The target is a deazaflavin-dependent oxidoreductase of the nitroreductase family, from Pseudonocardia thermophila.

Target sequence: MRARPVLSAATRVVLWLYEHGLGGVLGRRFLLLHHTGRRSGRAYTTPLEIVGRTVSGAPIVVAGFGDADWLRNLTAGGPAAATVGRRRTPVAARRLGIPEAADALAAYERRHGPAAPLVRRLLSALLGWRYRGGAADRLRAAEQLPMVALEPG

Starting minibinder: MDFKNFDFLMLELEGGMAFLAVRIGDKVIFVAADEKGKITPLTLPIENFKKVFDKLFELLDESENGKLTKEDFDEVMKFAKEQAEKAQQ

The two are predicted to dock like this:
Amino acid sequence: MRARPVLSAATRVVLWLYEHGLGGVLGRRFLLLHHTGRRSGRAYTTPLEIVGRTVSGAPIVVAGFGDADWLRNLTAGGPAAATVGRRRTPVAARRLGIPEAADALAAYERRHGPAAPLVRRLLSALLGWRYRGGAADRLRAAEQLPMVALEPG
Amino acid sequence: MDFKNFDFLMLELEGGMAFLAVRIGDKVIFVAADEKGKITPLTLPIENFKKVFDKLFELLDESENGKLTKEDFDEVMKFAKEQAEKAQQ
Repeated sequence: MRARPVLSAATRVVLWLYEHGLGGVLGRRFLLLHHTGRRSGRAYTTPLEIVGRTVSGAPIVVAGFGDADWLRNLTAGGPAAATVGRRRTPVAARRLGIPEAADALAAYERRHGPAAPLVRRLLSALLGWRYRGGAADRLRAAEQLPMVALEPG
Repeated sequence: MDFKNFDFLMLELEGGMAFLAVRIGDKVIFVAADEKGKITPLTLPIENFKKVFDKLFELLDESENGKLTKEDFDEVMKFAKEQAEKAQQ
């Protein structure tokens, strides 16, 4: 049995906005994932950053380095839904292949505009090597970062 | 550099601190979490937020390995509050 991870400060800020009715400020940059504990049956809500979208429009999120309780819950087949803006939709997880994940990273960097250099520094820290944002770097990063589409389902 | 294209920034600091900035129209919602979990939201016109962003970038450039201290966090918050007050005048 794994202990639940301690929430990051950034995650606490995002949850605070949702709790105070200000989730609309986040627009389509975050979603709330509603999932069911595979052992407990308890309902959980996890905020996740939308790092991109599939060609069909499904949000893409990062599962971290393989310790995402929400992904294990979805894989176990329990009920799950995602709220984007005000719309709640049932979802299932699909793991992205490397080319699709690399394209999502490219779009994510572009979305940050003048903040992109800071984002690349944060990605470098997460990845453990100097990420400069070229095509080769994106492919290498995509191998390390499990990315998941939340498709209707 | 054309700051009018600013959209979004999320920065987590050591010690359980974070900044989040989100562009809404001609304004930025700037939200901070301190080391004790206290959340402070500010709303700034984008021109006032650019000054906060430049200050944050300067501190990051001067930092050791990109590690902002509690003192840096407090300095950014003090400056951001000053910019919010100036925007009210």

All structures and outcomes here come from a predictive model, and none has been measured.

## Variant 1: L9I+D34L

Binder L9 packs against target L118, while binder D34 grazes target R12. Predicted binding is far weaker. The model cannot place this variant with confidence, so neither mutation can be singled out.

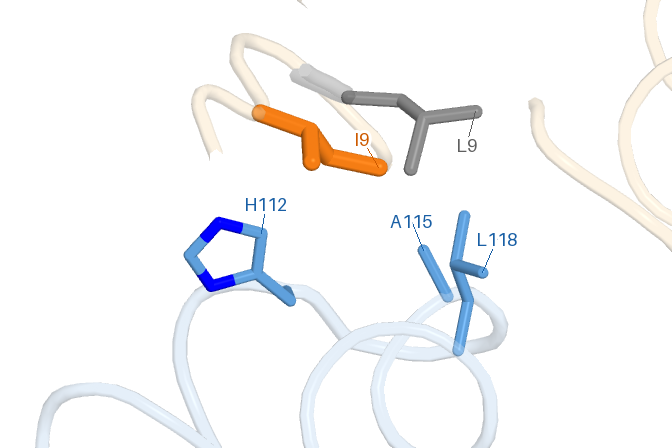
L9I near target H112, A115 and L118, with the old side chain gray, the new one orange and target residues blue. Dashes in these pictures mark polar contacts in a single prediction; the text counts only contacts that most of the models share.

## Variant 2: I24N+G66D

Binder I24 rests on target V25, and binder G66 lies at the edge of target R121. The pair is favored by the calculation and becomes the reference. N24 only brushes V25, but D66 forms a salt bridge with R121. That charge pairing plausibly helps, though it is not tested alone.

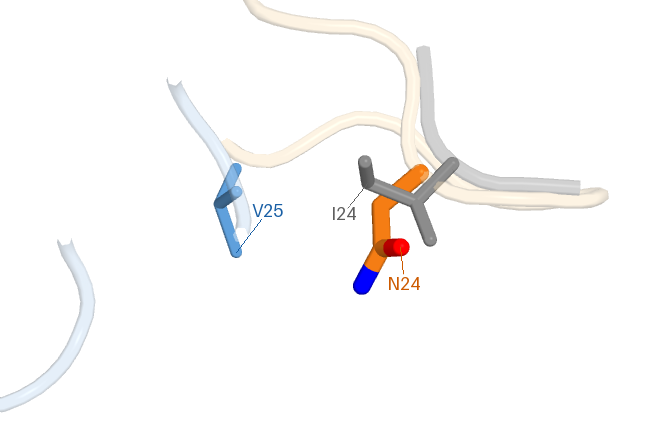
I24N beside target V25.

## Variant 3: L13P

Binder L13, in a loop, has no stable target contact. Predicted affinity increases, and P13 is carried forward. Proline makes no steady contact either, but binder E12 now packs on target A10 and binder V31 on target L17. A stiffer loop may seat the binder better, despite lost hydrogen bonds to target A9 and R12.

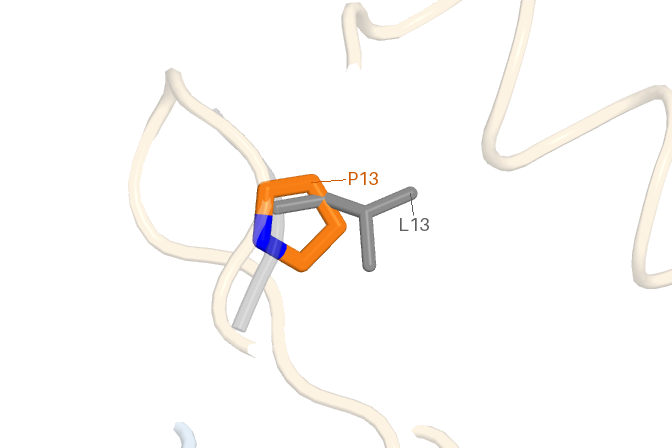
L13P, with no target residue close enough to draw.

## Variant 4: M10Y

Binder M10 lies in the first strand against target A10 and F30. The variant is a much poorer predicted binder. Tyrosine keeps A10 but loses F30, and binder E12 and A18 leave A10. The rigid ring probably fits less well than flexible methionine.

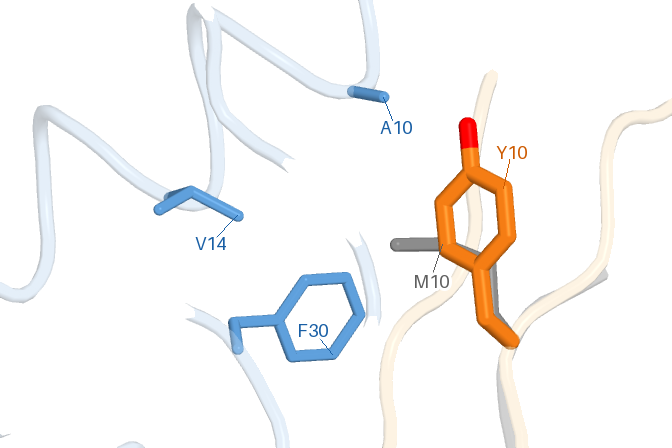
M10Y among target A10, V14 and F30.

## Variant 5: F8L+A18M

Binder F8 contacts target R29, F30, E49, R111 and H112, and binder A18 sits against target A9 and A10. This combination underperforms badly in silico. L8 loses R111 but forms a backbone hydrogen bond with H112. M18 reaches target V13, while binder M10 and E12 lose target A10, which suggests crowding.

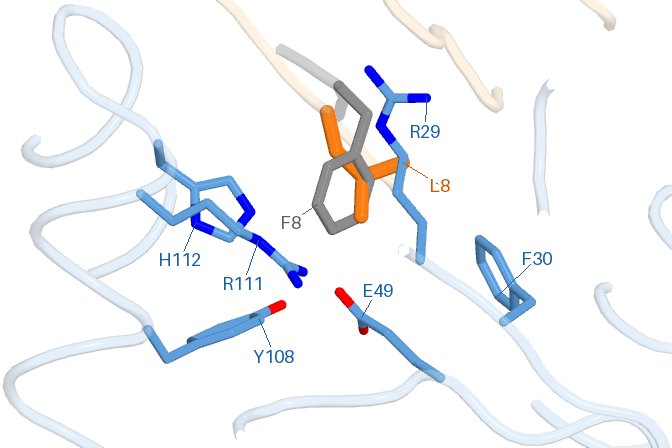
F8L with target R29, F30, E49, Y108, R111 and H112.

## Variant 6: I39L

From the fourth strand, binder I39 touches target R12, V13 and W16. Predicted affinity decreases. Leucine retains only W16, and binder V31 loses target L17. Isoleucine's branch near the backbone apparently suits this helix face better.

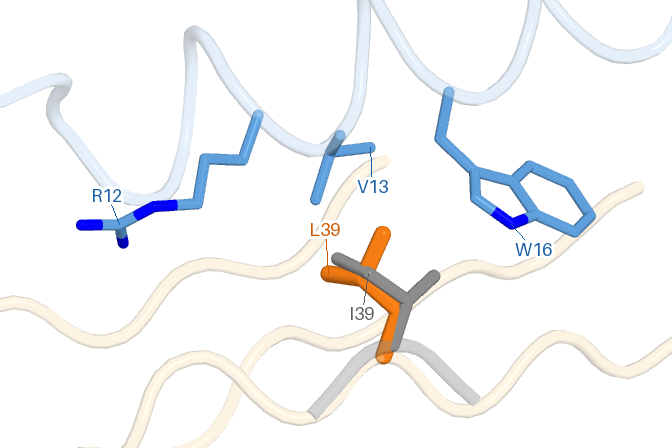
I39L facing target R12, V13 and W16.

## Variant 7: F6I+F53E

Binder F6 skims target P114 and A115, while F53, on the binder's first helix, covers target A115 and L118. The calculation disfavors the pair. I6 reaches L118, but E53 has no lasting contact. A carboxylate is probably a poor substitute for a ring on this nonpolar patch.

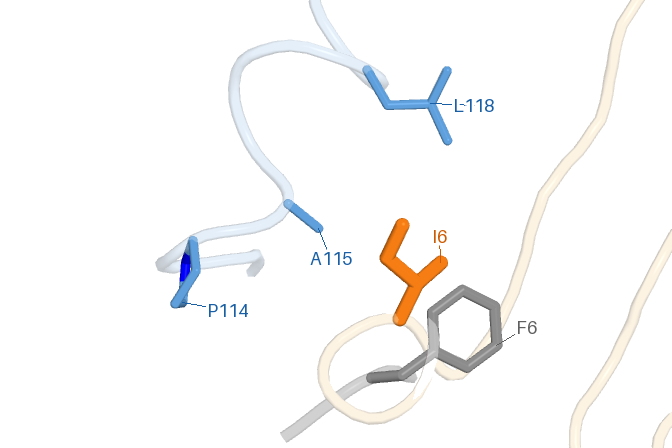
F6I near target P114, A115 and L118.

## Variant 8: F8L+L11G

Binder F8 spans target R29, F30, E49, R111 and H112, and binder L11 packs on target L122. The variant outperforms the reference in silico and replaces it. L8 keeps R29 and F30 and hydrogen-bonds to H112 through the backbone. G11 hardly touches L122, which binder L9 now takes up, and binder F57 and L60 gain target P117 and R121, respectively.

Removing bulk may let this target helix settle closer. F8L also appeared in variant 5, so A18M is the likelier cause of that decline, although F8L is never tested alone.

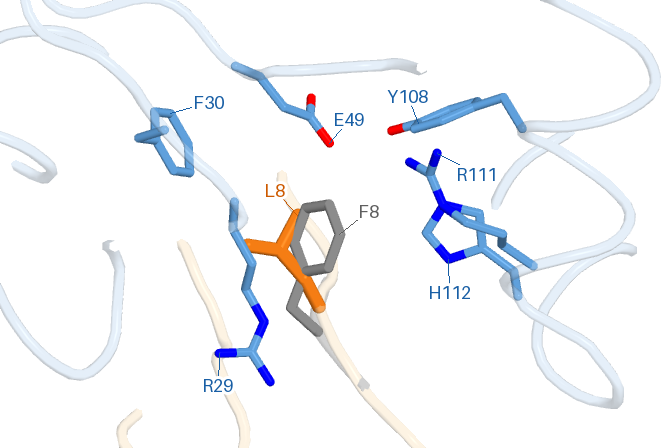
F8L amid target R29, F30, E49, Y108, R111 and H112.

## Variant 9: R23I+F57L

Binder R23 lightly touches target V25 and R29, and binder F57 lies across target P117 and L118. Predicted binding is much weaker. I23 merely grazes V25, L57 holds only L118, and binder L9 loses target L122. Reduced coverage of the target helix may contribute, as may the loss of arginine.

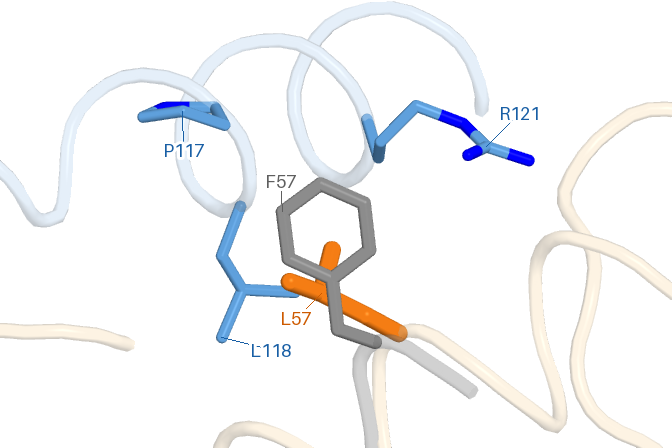
F57L opposite target P117, L118 and R121.

## Variant 10: F3D+N65D

Neither binder loop residue, F3 or N65, contacts the target steadily in the reference. Predicted affinity falls sharply. D3 just reaches target R111, and D65 stays clear. Binder M1, L9 and M10 lose target P114, L122 and F30, respectively, suggesting an indirect shift in the pose.

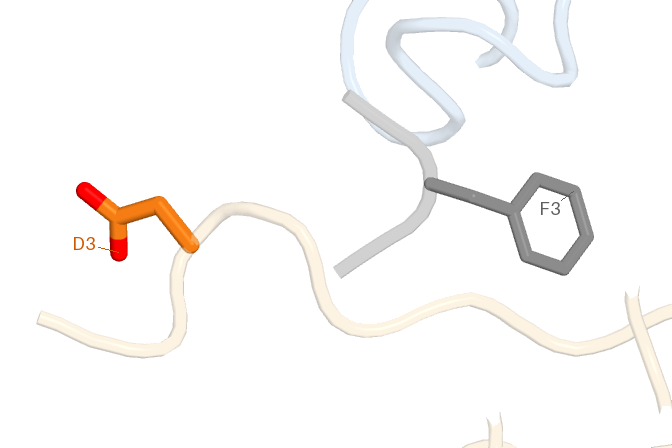
F3D, with the old binder laid onto the new pose and no target residue near enough to draw.

## Variant 11: F6W+G15N

Binder F6 now rests on target A115, while binder G15 has no steady partner. The result is a poorer predicted binder. W6 adds target H112, N15 gains nothing, and binder F19 replaces L9 against target L122. Either the larger ring or the loss of a flexible loop glycine could be responsible.

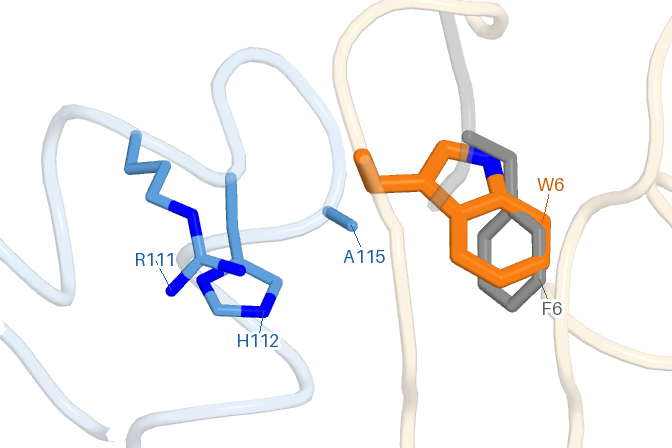
F6W beside target R111, H112 and A115.

## Variant 12: E12S+G15N

Binder E12 packs against target A10, and nearby binder G15 makes no regular contact. The calculation strongly disfavors this variant. Neither new residue engages the target, and binder L8 and L9 lose their links to target H112 and L118. Serine may be too short, but G15N, shared with variant 11, is also suspect.

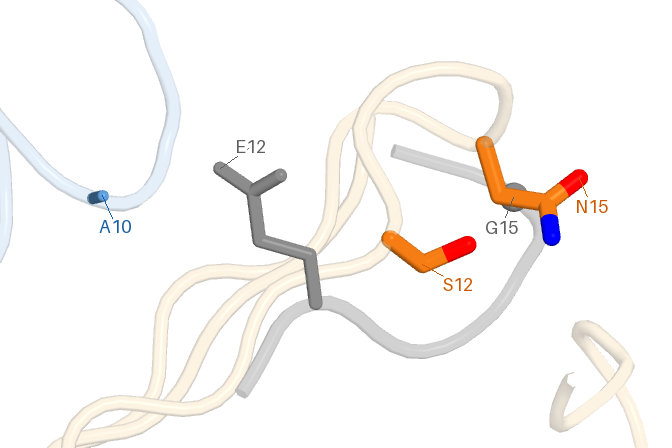
E12S+G15N near target A10.

## Variant 13: L20A+D66G

Binder L20 contacts target V13 and F30. Binder D66 forms salt bridges with target R121 and R130 and packs on target S124. Predicted binding weakens greatly, and no reliable pose emerges. Nonpolar packing and charge pairing are removed together, so their costs cannot be separated.

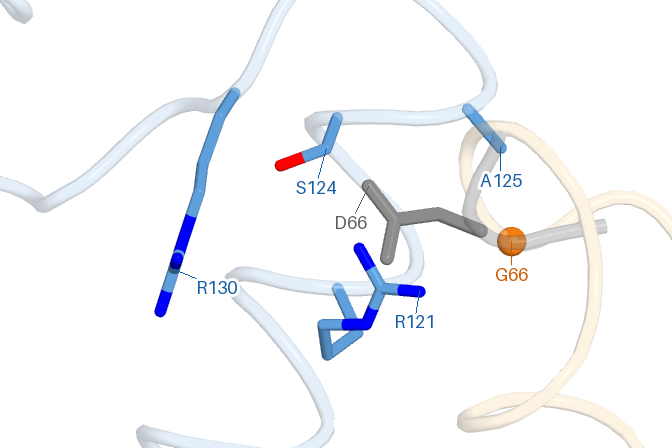
D66G with target R121, S124, A125 and R130.

## Variant 14: F19M+L20I

In the second strand, binder F19 brushes target L122, and binder L20 bridges target V13 and F30. The variant underperforms by a wide margin in silico. M19 has no stable contact, I20 keeps only V13, and binder L9 loses L122. Isoleucine may lack the reach to meet F30.

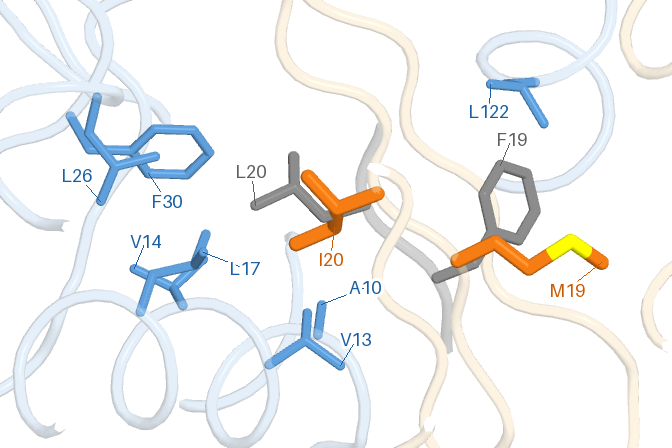
F19M+L20I with target A10, V13, V14, L17, L26, F30 and L122.

## Variant 15: A18S+A33H

Binder A18 nestles against target A9 and A10, and binder A33 only skirts target A9 and V13. Predicted affinity decreases steeply. S18 hydrogen-bonds to the A9 backbone but loses A10, and H33 meets target R12. These new contacts do not explain the drop, though burying polar groups could be costly.

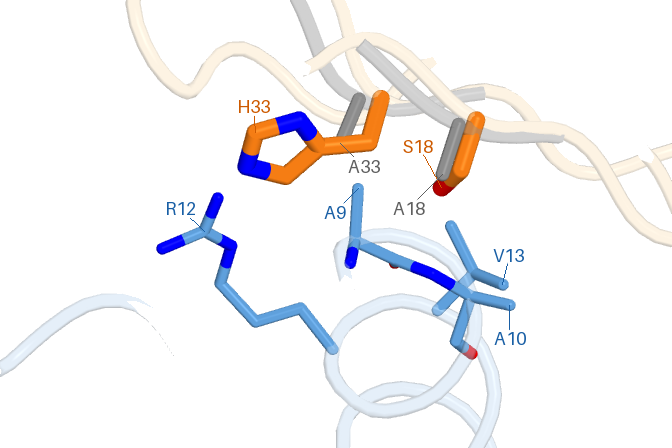
A18S+A33H facing target A9, A10, R12 and V13.

## Variant 16: N65D

Binder N65 has no steady target partner. Predicted binding is essentially unchanged, and the reference stays. D65 also remains out of contact. This tolerance points to F3D as the main liability in variant 10.

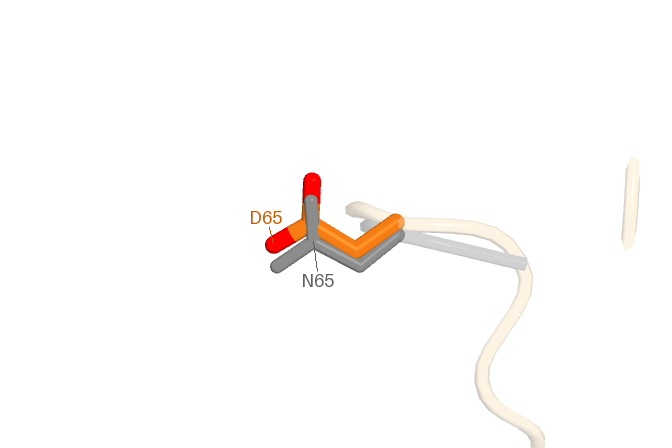
N65D, with no target residue within drawing range.

## Variant 17: G16S+L20I

Binder G16 grazes target A9, and binder L20 packs on target V13 and F30. This is a far poorer predicted binder. S16 brushes A9 and target R12, while I20 again misses F30. Binder M10 also loses F30, and binder L8 and V22 lose target R29. The echo of variant 14 implicates L20I without isolating it.

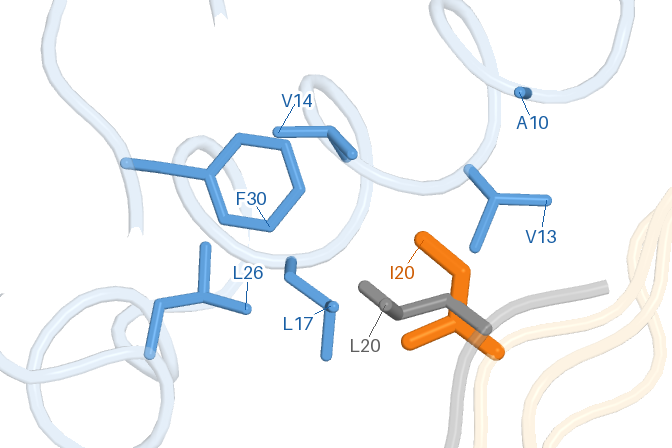
L20I among target A10, V13, V14, L17, L26 and F30.

## The resulting design

Variant 8 is the best overall, carrying F8L+L11G+L13P+I24N+G66D. It is a far better predicted binder than the start, with a confidently modelled interface.

Final sequence: MDFKNFDLLMGEPEGGMAFLAVRNGDKVIFVAADEKGKITPLTLPIENFKKVFDKLFELLDESENDKLTKEDFDEVMKFAKEQAEKAQQ

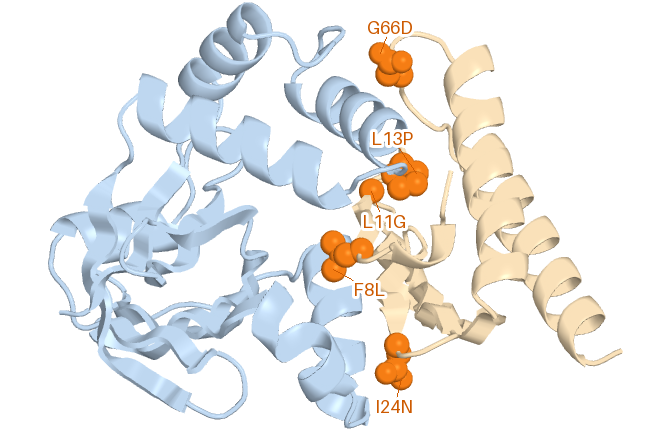
The final complex, with the target pale blue, the binder pale orange and side chains that differ from the start as orange spheres.

## What the predictions favor

The target presents mostly nonpolar surfaces edged by arginines. Around target A9, A10, V13, W16 and F30, the predictions favor closely fitted binder side chains: flexible M10, small A18, L20 and I39, supported by V31 and P41. Binder L8 lies against target R29 and F30, with a backbone hydrogen bond to target H112.

The target helix running from A115 through L122 is covered by binder L9 and the aromatic F53 and F57. At the rim, acidic binder residues meet the arginines: D7 pairs with R29, D61 with R121, and D66 with R121 and R130. Proline is favored at binder position 13, and glycine at 11 in combination with L8.

The calculations argue against tyrosine at binder position 10, leucine at 39 and probably aspartate at 3. Evidence from paired mutations is less certain, but it cautions against swapping leucine and isoleucine at 9 or 20, enlarging A18, replacing the rings at 53 and 57, or giving up loop glycines 15 and 16.